Minibinder designs against a methionine--tRNA ligase

The starting design is a 93-residue minibinder that sets its β-sheet against the methionine--tRNA ligase of Candidatus Kaiserbacteria bacterium RIFCSPLOWO2_01_FULL_51_21. All structures here are models, and every effect on binding is a prediction from scoring them, not a measurement.

Target sequence: MEQEKKDLITLEDFKKVDLRIGTIRTAELVPNTDKLLRLLVDLGEEEPRQIIAGIAPFIPDPATLVGTQCVFVANMAPRELRGLVSSGMLLAARTKDGVFAFLRPTAELPVGTRLT

Starting design: MVEKFVKILKEVSTDNPKKAAEDMFEKLLELKEVKSAELREARPGKYVIKVELKDGSRYVFGAMYVTDDGKLYLMLAPMDAKTKVSRYRMIER

Here is the predicted structure of the unmutated complex.
């Protein structure tokens, strides 16, 4: 597996990405799929958002995600996955030697806190 | 202890989720640190082993075949809600 080299960006480019702390309010397997979790994510907005993440095989029980603060991209263009609309992106990491991890704040933060 | 658990994932030689789960279950029960372990089928094609160690810490192993990409996923995670890190292995065919 090779990592793709990426071009340099400007600060203006980076500021286009809206990174926020969100709290997972619900998490469940998308019916008839093996990999997709449907998350309702509180980003400090009037209502939680639906975000679809292909992480089920790495999670022992989706219910254990409830209450977890993670980092999300809040301004991804909506996309359709298996007939469901995903309005954001969960950030997570996998290593070549078999570690899966979320990116989490070192301290509890207000929901919707923007990263700078 | 995590190294012993990761070794158990690495030693699986089958792509069958039930057989993989049974293999891991047997190896877990052989560890002196393990107080108890319980194997169950959480849903069709997904097997889960809940492990309690003598020091009170708890872990989950999982085995799940994903038909869409043709891989058996093995995973290991602590049950502590504060720790959101898992170890995994993928086995093809």
């Amino acid at each position: 597996m090779e990592q793709e080299k990426k071009d340099l960006i400007t600060l203006e480019d980076f500021k286009k990405v809206d990174l926020r702390i969100g709290t997972i309010r619900t998490a469940e397997l998308v019916p008839n799929t093996d990999k997709l979790l449907r998350l309702l994510v509180d980003l400090g907005e009037e209502e939680p958002r639906q975000i679809i993440a292909g992480i089920a095989p790495f999670i022992p029980d989706p219910a254990t995600l409830v209450g977890t603060q993670c980092v999300f991209v809040a301004n991804m263009a909506p996309r359709e996955l298996r007939g469901l609309v995903s309005s954001g992106m969960l950030l997570a990491a996998r290593t070549k030697d078999g570690v899966f991890a979320f990116l989490r704040p070192t301290a509890e933060l207000p929901v919707g806190t923007r990263l700078t | 202890m995590v190294e012993k658990f990761v070794k158990i994932l690495k030693e699986v030689s089958t792509d069958n989720p039930k057989k993989a789960a049974e293999d891991m279950f047997e190896k877990l029960l052989e560890l002196k640190e393990v107080k108890s372990a319980e194997l169950r089928e959480a849903r069709p094609g997904k097997y889960v082993i809940k492990v309690e160690l003598k020091d009170g810490s708890r872990y989950v192993f999982g085995a799940m075949y994903v038909t869409d990409d043709g891989k058996l996923y093995l995973m290991l995670a602590p049950m502590d809600a504060k720790t959101k890190v898992s170890r995994y292995r993928m086995i093809e065919r």

The binder's fifth strand pairs with the target's strand: S86 makes backbone hydrogen bonds with target F100, and Y88 with target G98. Nearby, K84 lies against target T68, F102 and R104. The binder's third and fourth strands cover target P57, F58 and P60 and reach the target loop at D34 and K35, while binder K46 hydrogen-bonds to the backbone of target P60. Substitutions always refer to the binder, and each design is compared with the parent, the best design so far.

1. M64H+K84Q is predicted to be tolerated, with little net change, so the parent stays. H64 keeps methionine's packing on target P57 and bonds to its backbone, but gives up target D34. Q84 retains the hydrogen bond to target T64 and exchanges target R104 for L65. Gains and losses appear to balance.

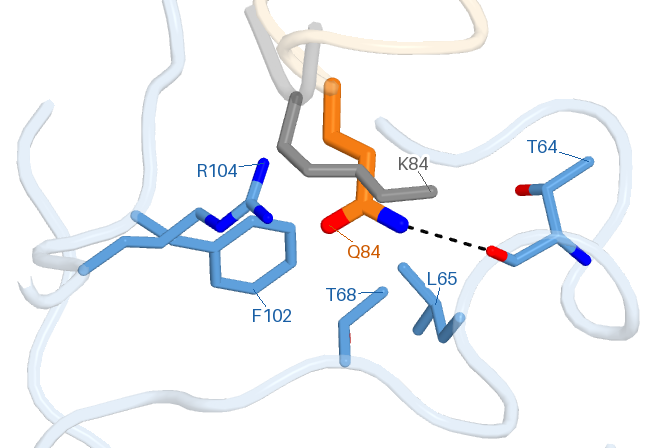
K84Q beside target T64, L65, T68, F102 and R104, with the old side chain gray, the new one orange and the target's residues blue. The close-ups each come from a single predicted structure, whose polar contacts are dashed; the text follows the consensus of the predictions, so the two can differ.

2. K84G+S86D is predicted to diminish binding. Glycine has no side chain to replace lysine's packing on target T68 and F102. D86 forms a salt bridge with target R104, but loses serine's backbone pairing with target F100 and its hydrogen bond to target F58. The new charge pair apparently cannot make up for these losses.

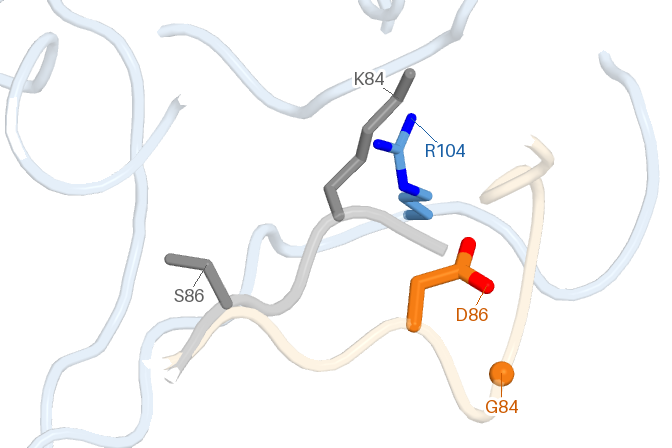
K84G+S86D near target R104, with the old binder laid onto the new pose.

3. S86D alone is also predicted to be damaging. Aspartate only grazes target A101, Y88 takes over the backbone pairing with target F100, and K84 loses target T64 and F102. A charged group probably sits poorly where serine bonded to the carbonyl of target F58, displacing the strand.

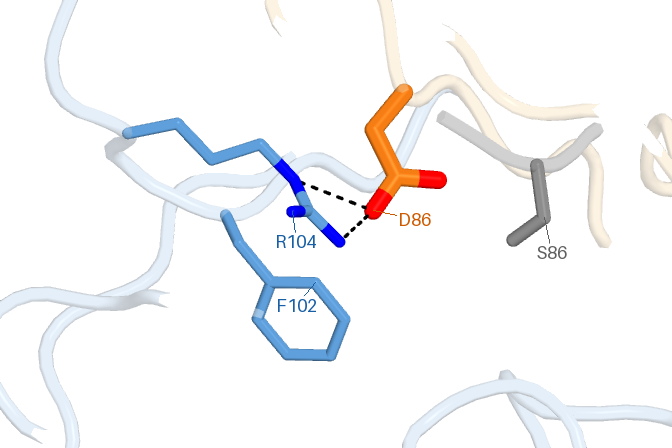
S86D with target F102 and R104, the old binder laid onto the new pose.

4. K84N+S86D is predicted to diminish binding severely. No reliable pose emerges, so the new contacts are unknown. Since S86D alone costs less, asparagine seems to compound the harm, perhaps by removing lysine's support from an already unsettled strand.

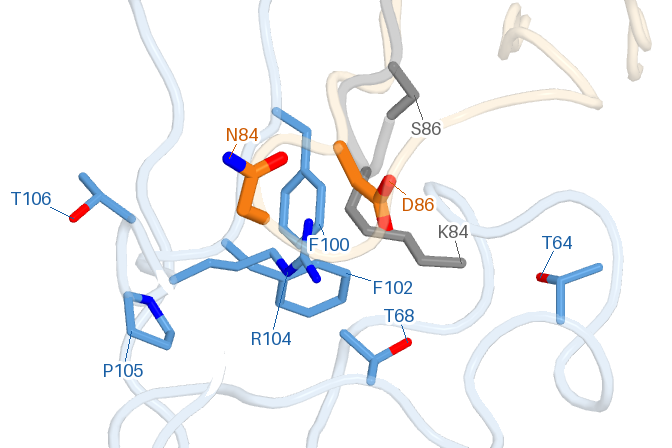
K84N+S86D laid onto the parent's pose, near target T64, T68, F100, F102 and R104.

5. For R43K+D68Y, the prediction is diminished binding. K43 packs on target L29 just as arginine does. Y68 gives up aspartate's salt bridge with target R82 and only brushes target D34 and K35. That makes the lost charge the likelier cause, though neither substitution is tested alone.

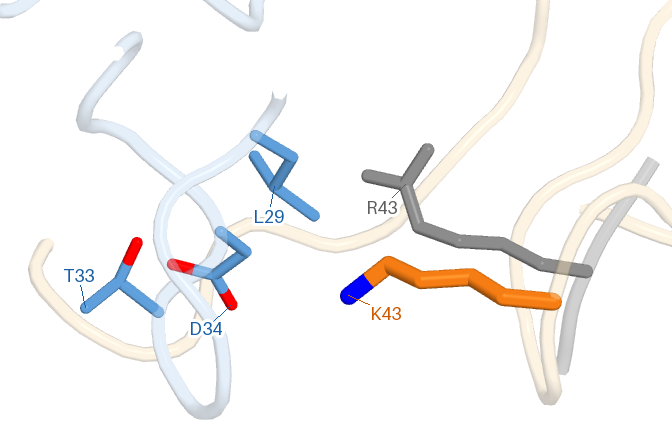
R43K beside target L29, T33 and D34.

6. Y65D+Y73Q is predicted to be highly damaging, and the binder cannot be placed with confidence. In the parent, Y73 packs on target P57 and F58, while Y65 has only glancing contact with target D34. Removing both rings may uncover that nonpolar patch or weaken the binder's own sheet.

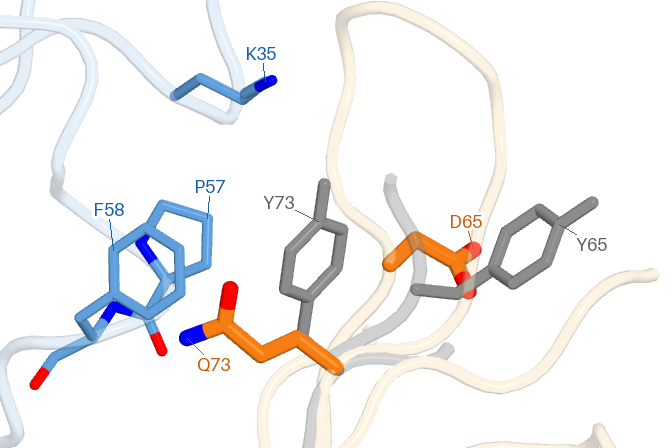
Y65D+Y73Q laid onto the parent's pose, with target K35, P57 and F58.

7. Y73R+Y88Q is predicted to diminish binding sharply, again without a dependable pose. Both tyrosines rest on target F58 in the parent, and Y88 also fits against target R94, G98, V99 and F100. Flexible polar side chains are probably poor replacements for flat rings here, although their separate effects are unknown.

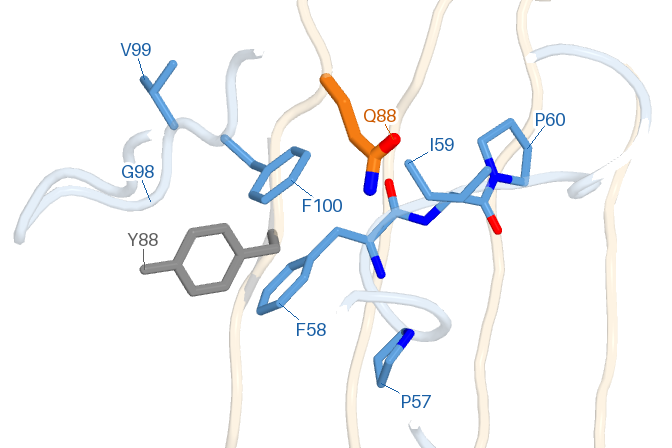
Y88Q laid onto the parent's pose, among target F58, G98, V99 and F100.

8. M64Q+Y88F is predicted to boost binding and becomes the parent. F88 keeps tyrosine's packing and its backbone pairing with target G98, losing only the hydrogen bond to target T95, so the hydroxyl appears dispensable. Q64 touches target D34 and P57 more lightly than methionine does, while binder M75 gains target F58 and K46 packs on target P60. Neither substitution can be credited alone.

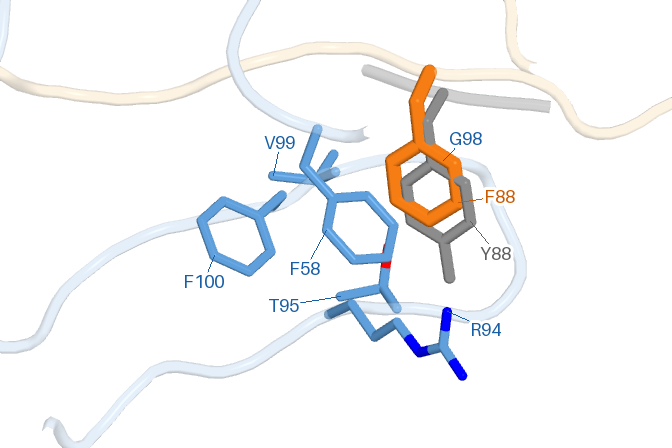
Y88F among target F58, R94, T95, G98, V99 and F100.

9. V60M+D69Q+S86E is predicted to be very damaging and yields no trustworthy pose. In the parent, V60 packs on target P60, D69 scarcely reaches target K35, and S86 lies against target F58 and F100. Glutamate at 86 may repeat the trouble seen with aspartate, but the other substitutions could contribute.

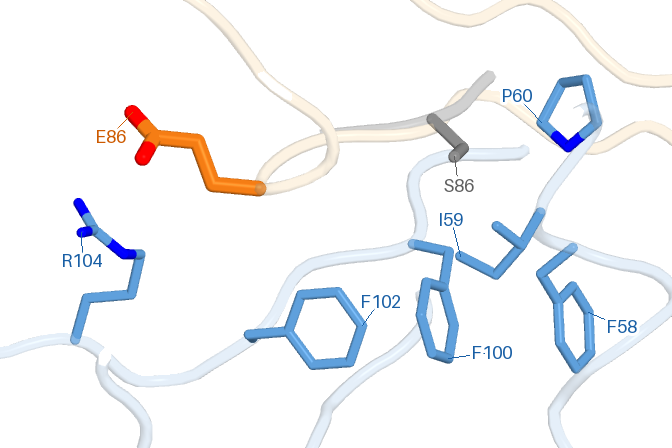
S86E laid onto the parent's pose, near target F58, I59, P60 and F100.

10. F61L is predicted to be tolerated, with no real gain, and is not kept. Phenylalanine only skims target P60, and leucine makes no lasting contact, which fits a peripheral position. Elsewhere, K46 loses its hold on target P60 while binder D68 regains a salt bridge with target R82.

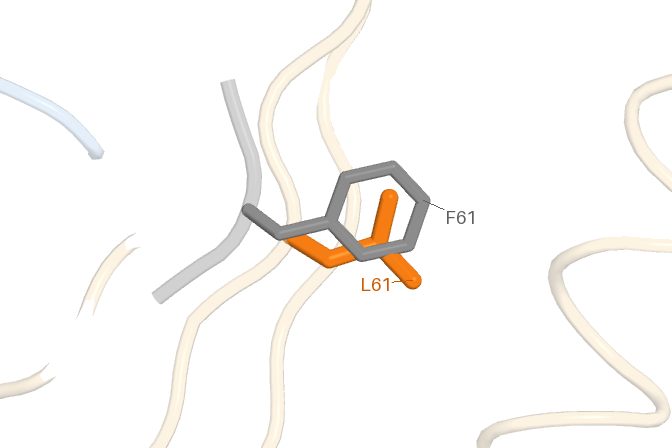
F61L, with no target residue close enough to be drawn.

11. K46D+K84M is predicted to diminish binding greatly. M84 still packs on target F102, trading target T68 for T64. D46, however, loses both the packing and the backbone hydrogen bond that lysine makes at target P60. A short acid cannot donate that bond and may be repelled by target D61, making it the more plausible cause.

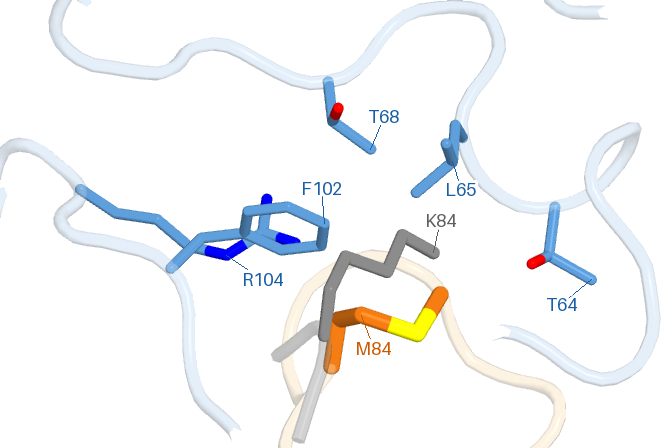
K84M beside target T64, L65, T68, F102 and R104.

12. K46R is predicted to be advantageous and is carried forward. Where lysine engages only target P60, arginine hydrogen-bonds to the backbone of target A56, I59 and P60 and also packs on target L29. Its broad guanidinium group suits a cluster of carbonyl oxygens, which probably explains the gain. Binder R43 also picks up backbone bonds to target V30 and T33.

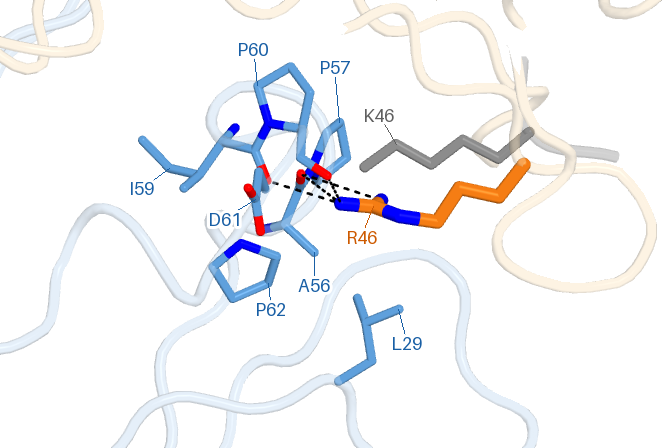
K46R with target L29, A56, I59, P60 and D61.

13. With T14V+S86T, predicted binding gets a boost, and both substitutions join the parent. Position 14 makes no steady target contact before or after. T86 preserves serine's hydrogen bond to target F58 and backbone pairing with target F100, though it no longer packs on the latter. The contacts do not explain the gain; threonine's preference for β-strands may help.

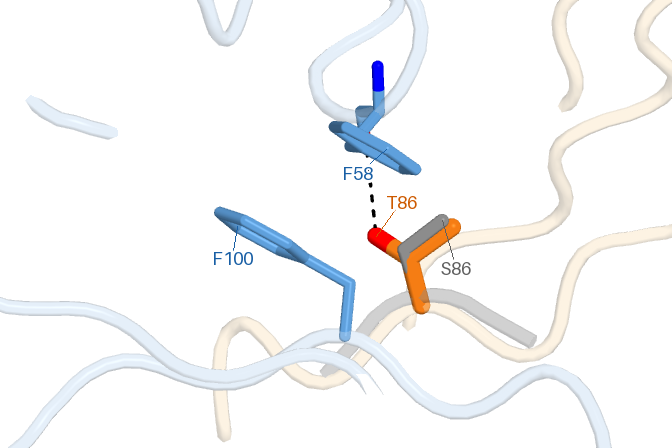
S86T next to target F58 and F100.

14. E30S+P78V+K84L is predicted to be advantageous, giving a new parent. Binder positions 30 and 78 stay clear of the target. L84 packs on target T64, T68 and F102, whereas the parent's lysine packs only on F102 and brings its positive charge close to target R104. Better packing and less repulsion could account for the gain, but so could valine's better fit than proline within the binder's strand.

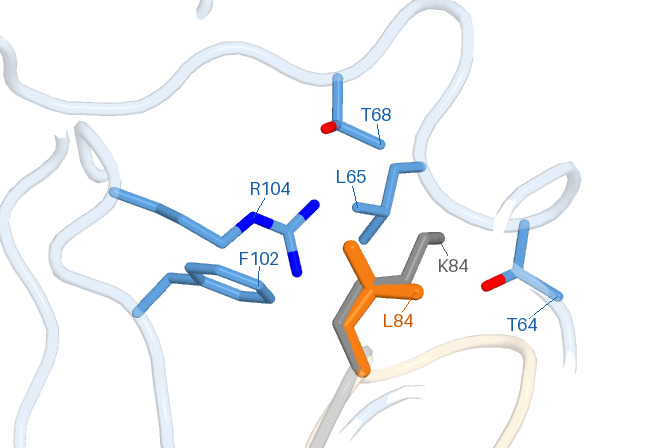
K84L among target T64, L65, T68, F102 and R104.

15. R43H+R46E+L84P is predicted to be severely damaging. The pose shifts, and neither H43 nor E46 holds the target, so the arginines' packing on target L29 and their backbone hydrogen bonds disappear. P84 keeps target F102 and meets R104, but leaves T64 and T68. An acid at 46 again accompanies a large loss, although proline may also distort the pairing strand.

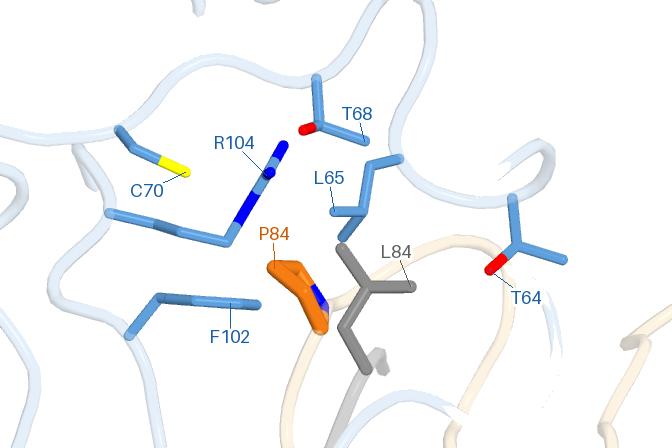
L84P near target T64, T68, F102 and R104.

16. V85F+F88H is predicted to diminish binding. F85 packs on target V99 and A101, which valine only brushes. H88 keeps the pairing with target G98 and adds a hydrogen bond there, but loses target R94 and F100. The smaller, more polar ring probably fills this site less well, though a cost from F85 cannot be excluded.

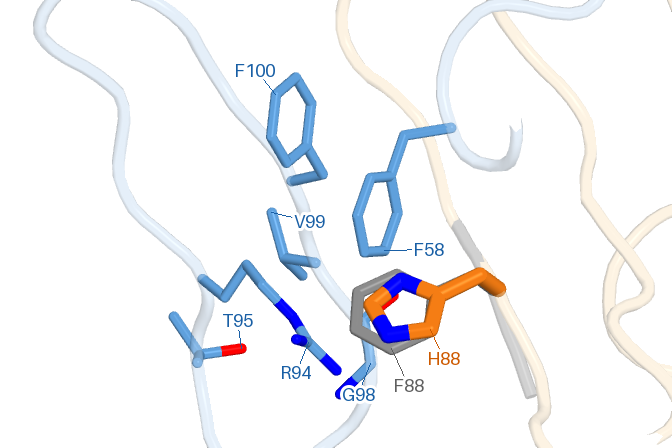
F88H among target F58, R94, T95, G98, V99 and F100.

17. L84S is predicted to leave binding about the same, and the parent keeps leucine. Serine gives up target T64 and T68, stays on F102 and hydrogen-bonds to R104. A polar contact can apparently stand in for packing here, so leucine's bulk is not essential.

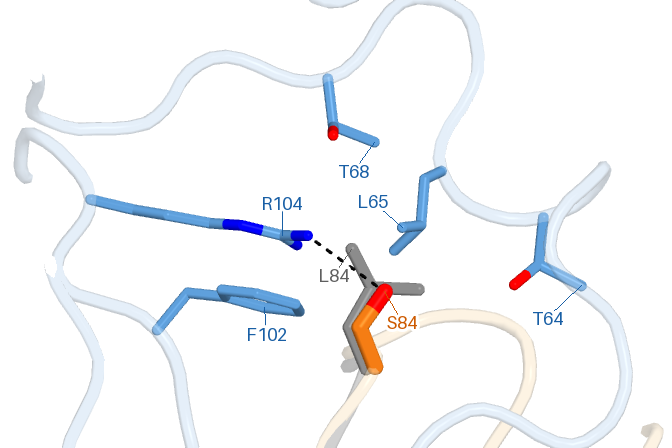
L84S beside target T64, T68, F102 and R104.

18. L84A+F88K is predicted to be strongly damaging. K88 holds none of phenylalanine's contacts, and the strand slips by two residues: A84 leaves its old site to pair with target F100, while T86 pairs with target G98. Since small serine is tolerated at 84, losing the ring at 88 is the likelier cause, suggesting that it helps hold the register.

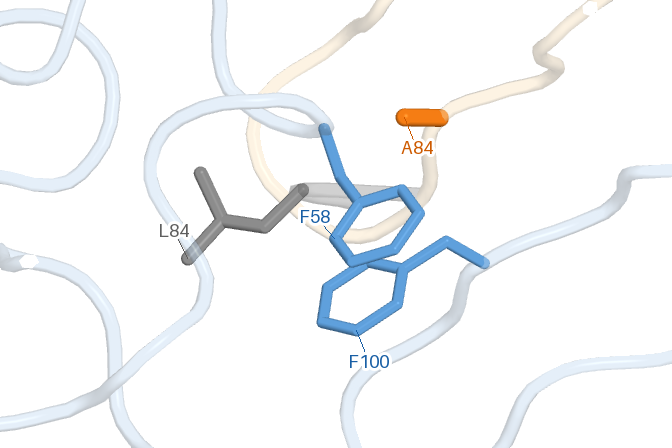
L84A with target F58 and F100, the old binder laid onto the new pose.

19. R43K+K50Q is predicted to be tolerated without improving on the parent. K43 exchanges arginine's contacts with target L29 and V30 for a backbone hydrogen bond to target T33. Q50 replaces lysine's salt bridge to target D61 with a hydrogen bond. Both positions keep a polar link, which may be enough.

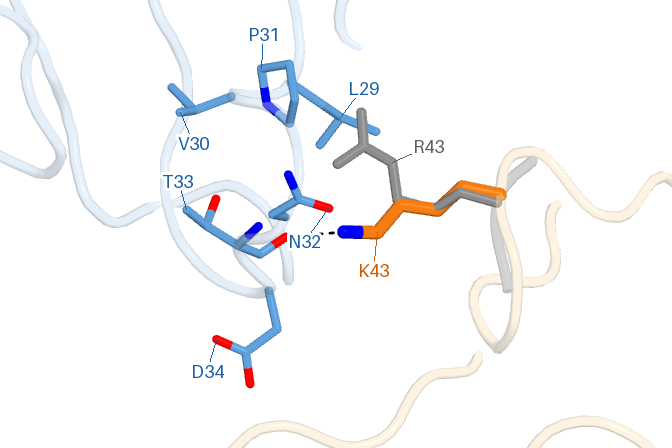
R43K beside target L29, V30 and T33.

The best overall is design 14, which carries T14V+E30S+K46R+M64Q+P78V+K84L+S86T+Y88F. It is predicted to bind far better than the starting design, with a confidently modelled interface.

Final design: MVEKFVKILKEVSVDNPKKAAEDMFEKLLSLKEVKSAELREARPGRYVIKVELKDGSRYVFGAQYVTDDGKLYLMLAVMDAKTLVTRFRMIER

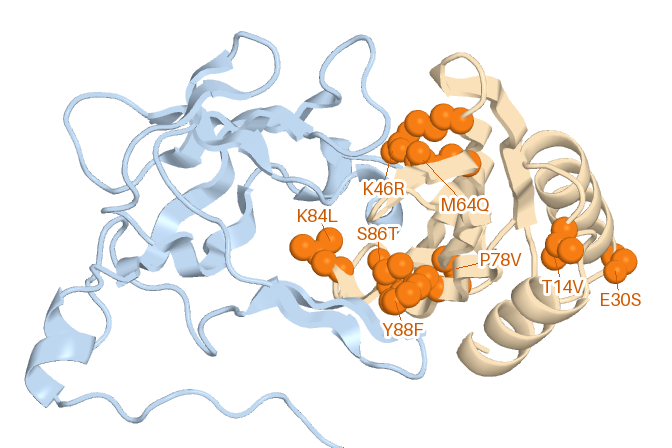
The final complex, with the target pale blue, the binder pale orange and the side chains that differ from the start as orange spheres.

For this target, the predictions favor a binder strand paired in register with target G98 and F100. Binder position 88 does best with phenylalanine or tyrosine against target F58, R94 and F100. Position 86 suits serine or threonine, whose hydroxyl can reach the backbone of target F58. Arginine at 46, bonding to the backbone of target A56, I59 and P60, is the clearest single predicted gain.

Around this core, the models favor keeping binder V60, V66, Y73 and M75 as nonpolar cover for the target's P57, F58 and P60 region, and an acid at binder 68 within reach of target K35 or R82. Position 84 is more forgiving, accepting leucine, serine or, in an earlier parent, glutamine. Binder positions 43 and 50 appear to accept conservative hydrogen-bond donors.

The predictions argue against acids at binder 46 or 86 and against replacing the rings at 73 or 88 with polar or charged side chains. Of these, only S86D is tested alone; the other warnings are inferred from combined substitutions.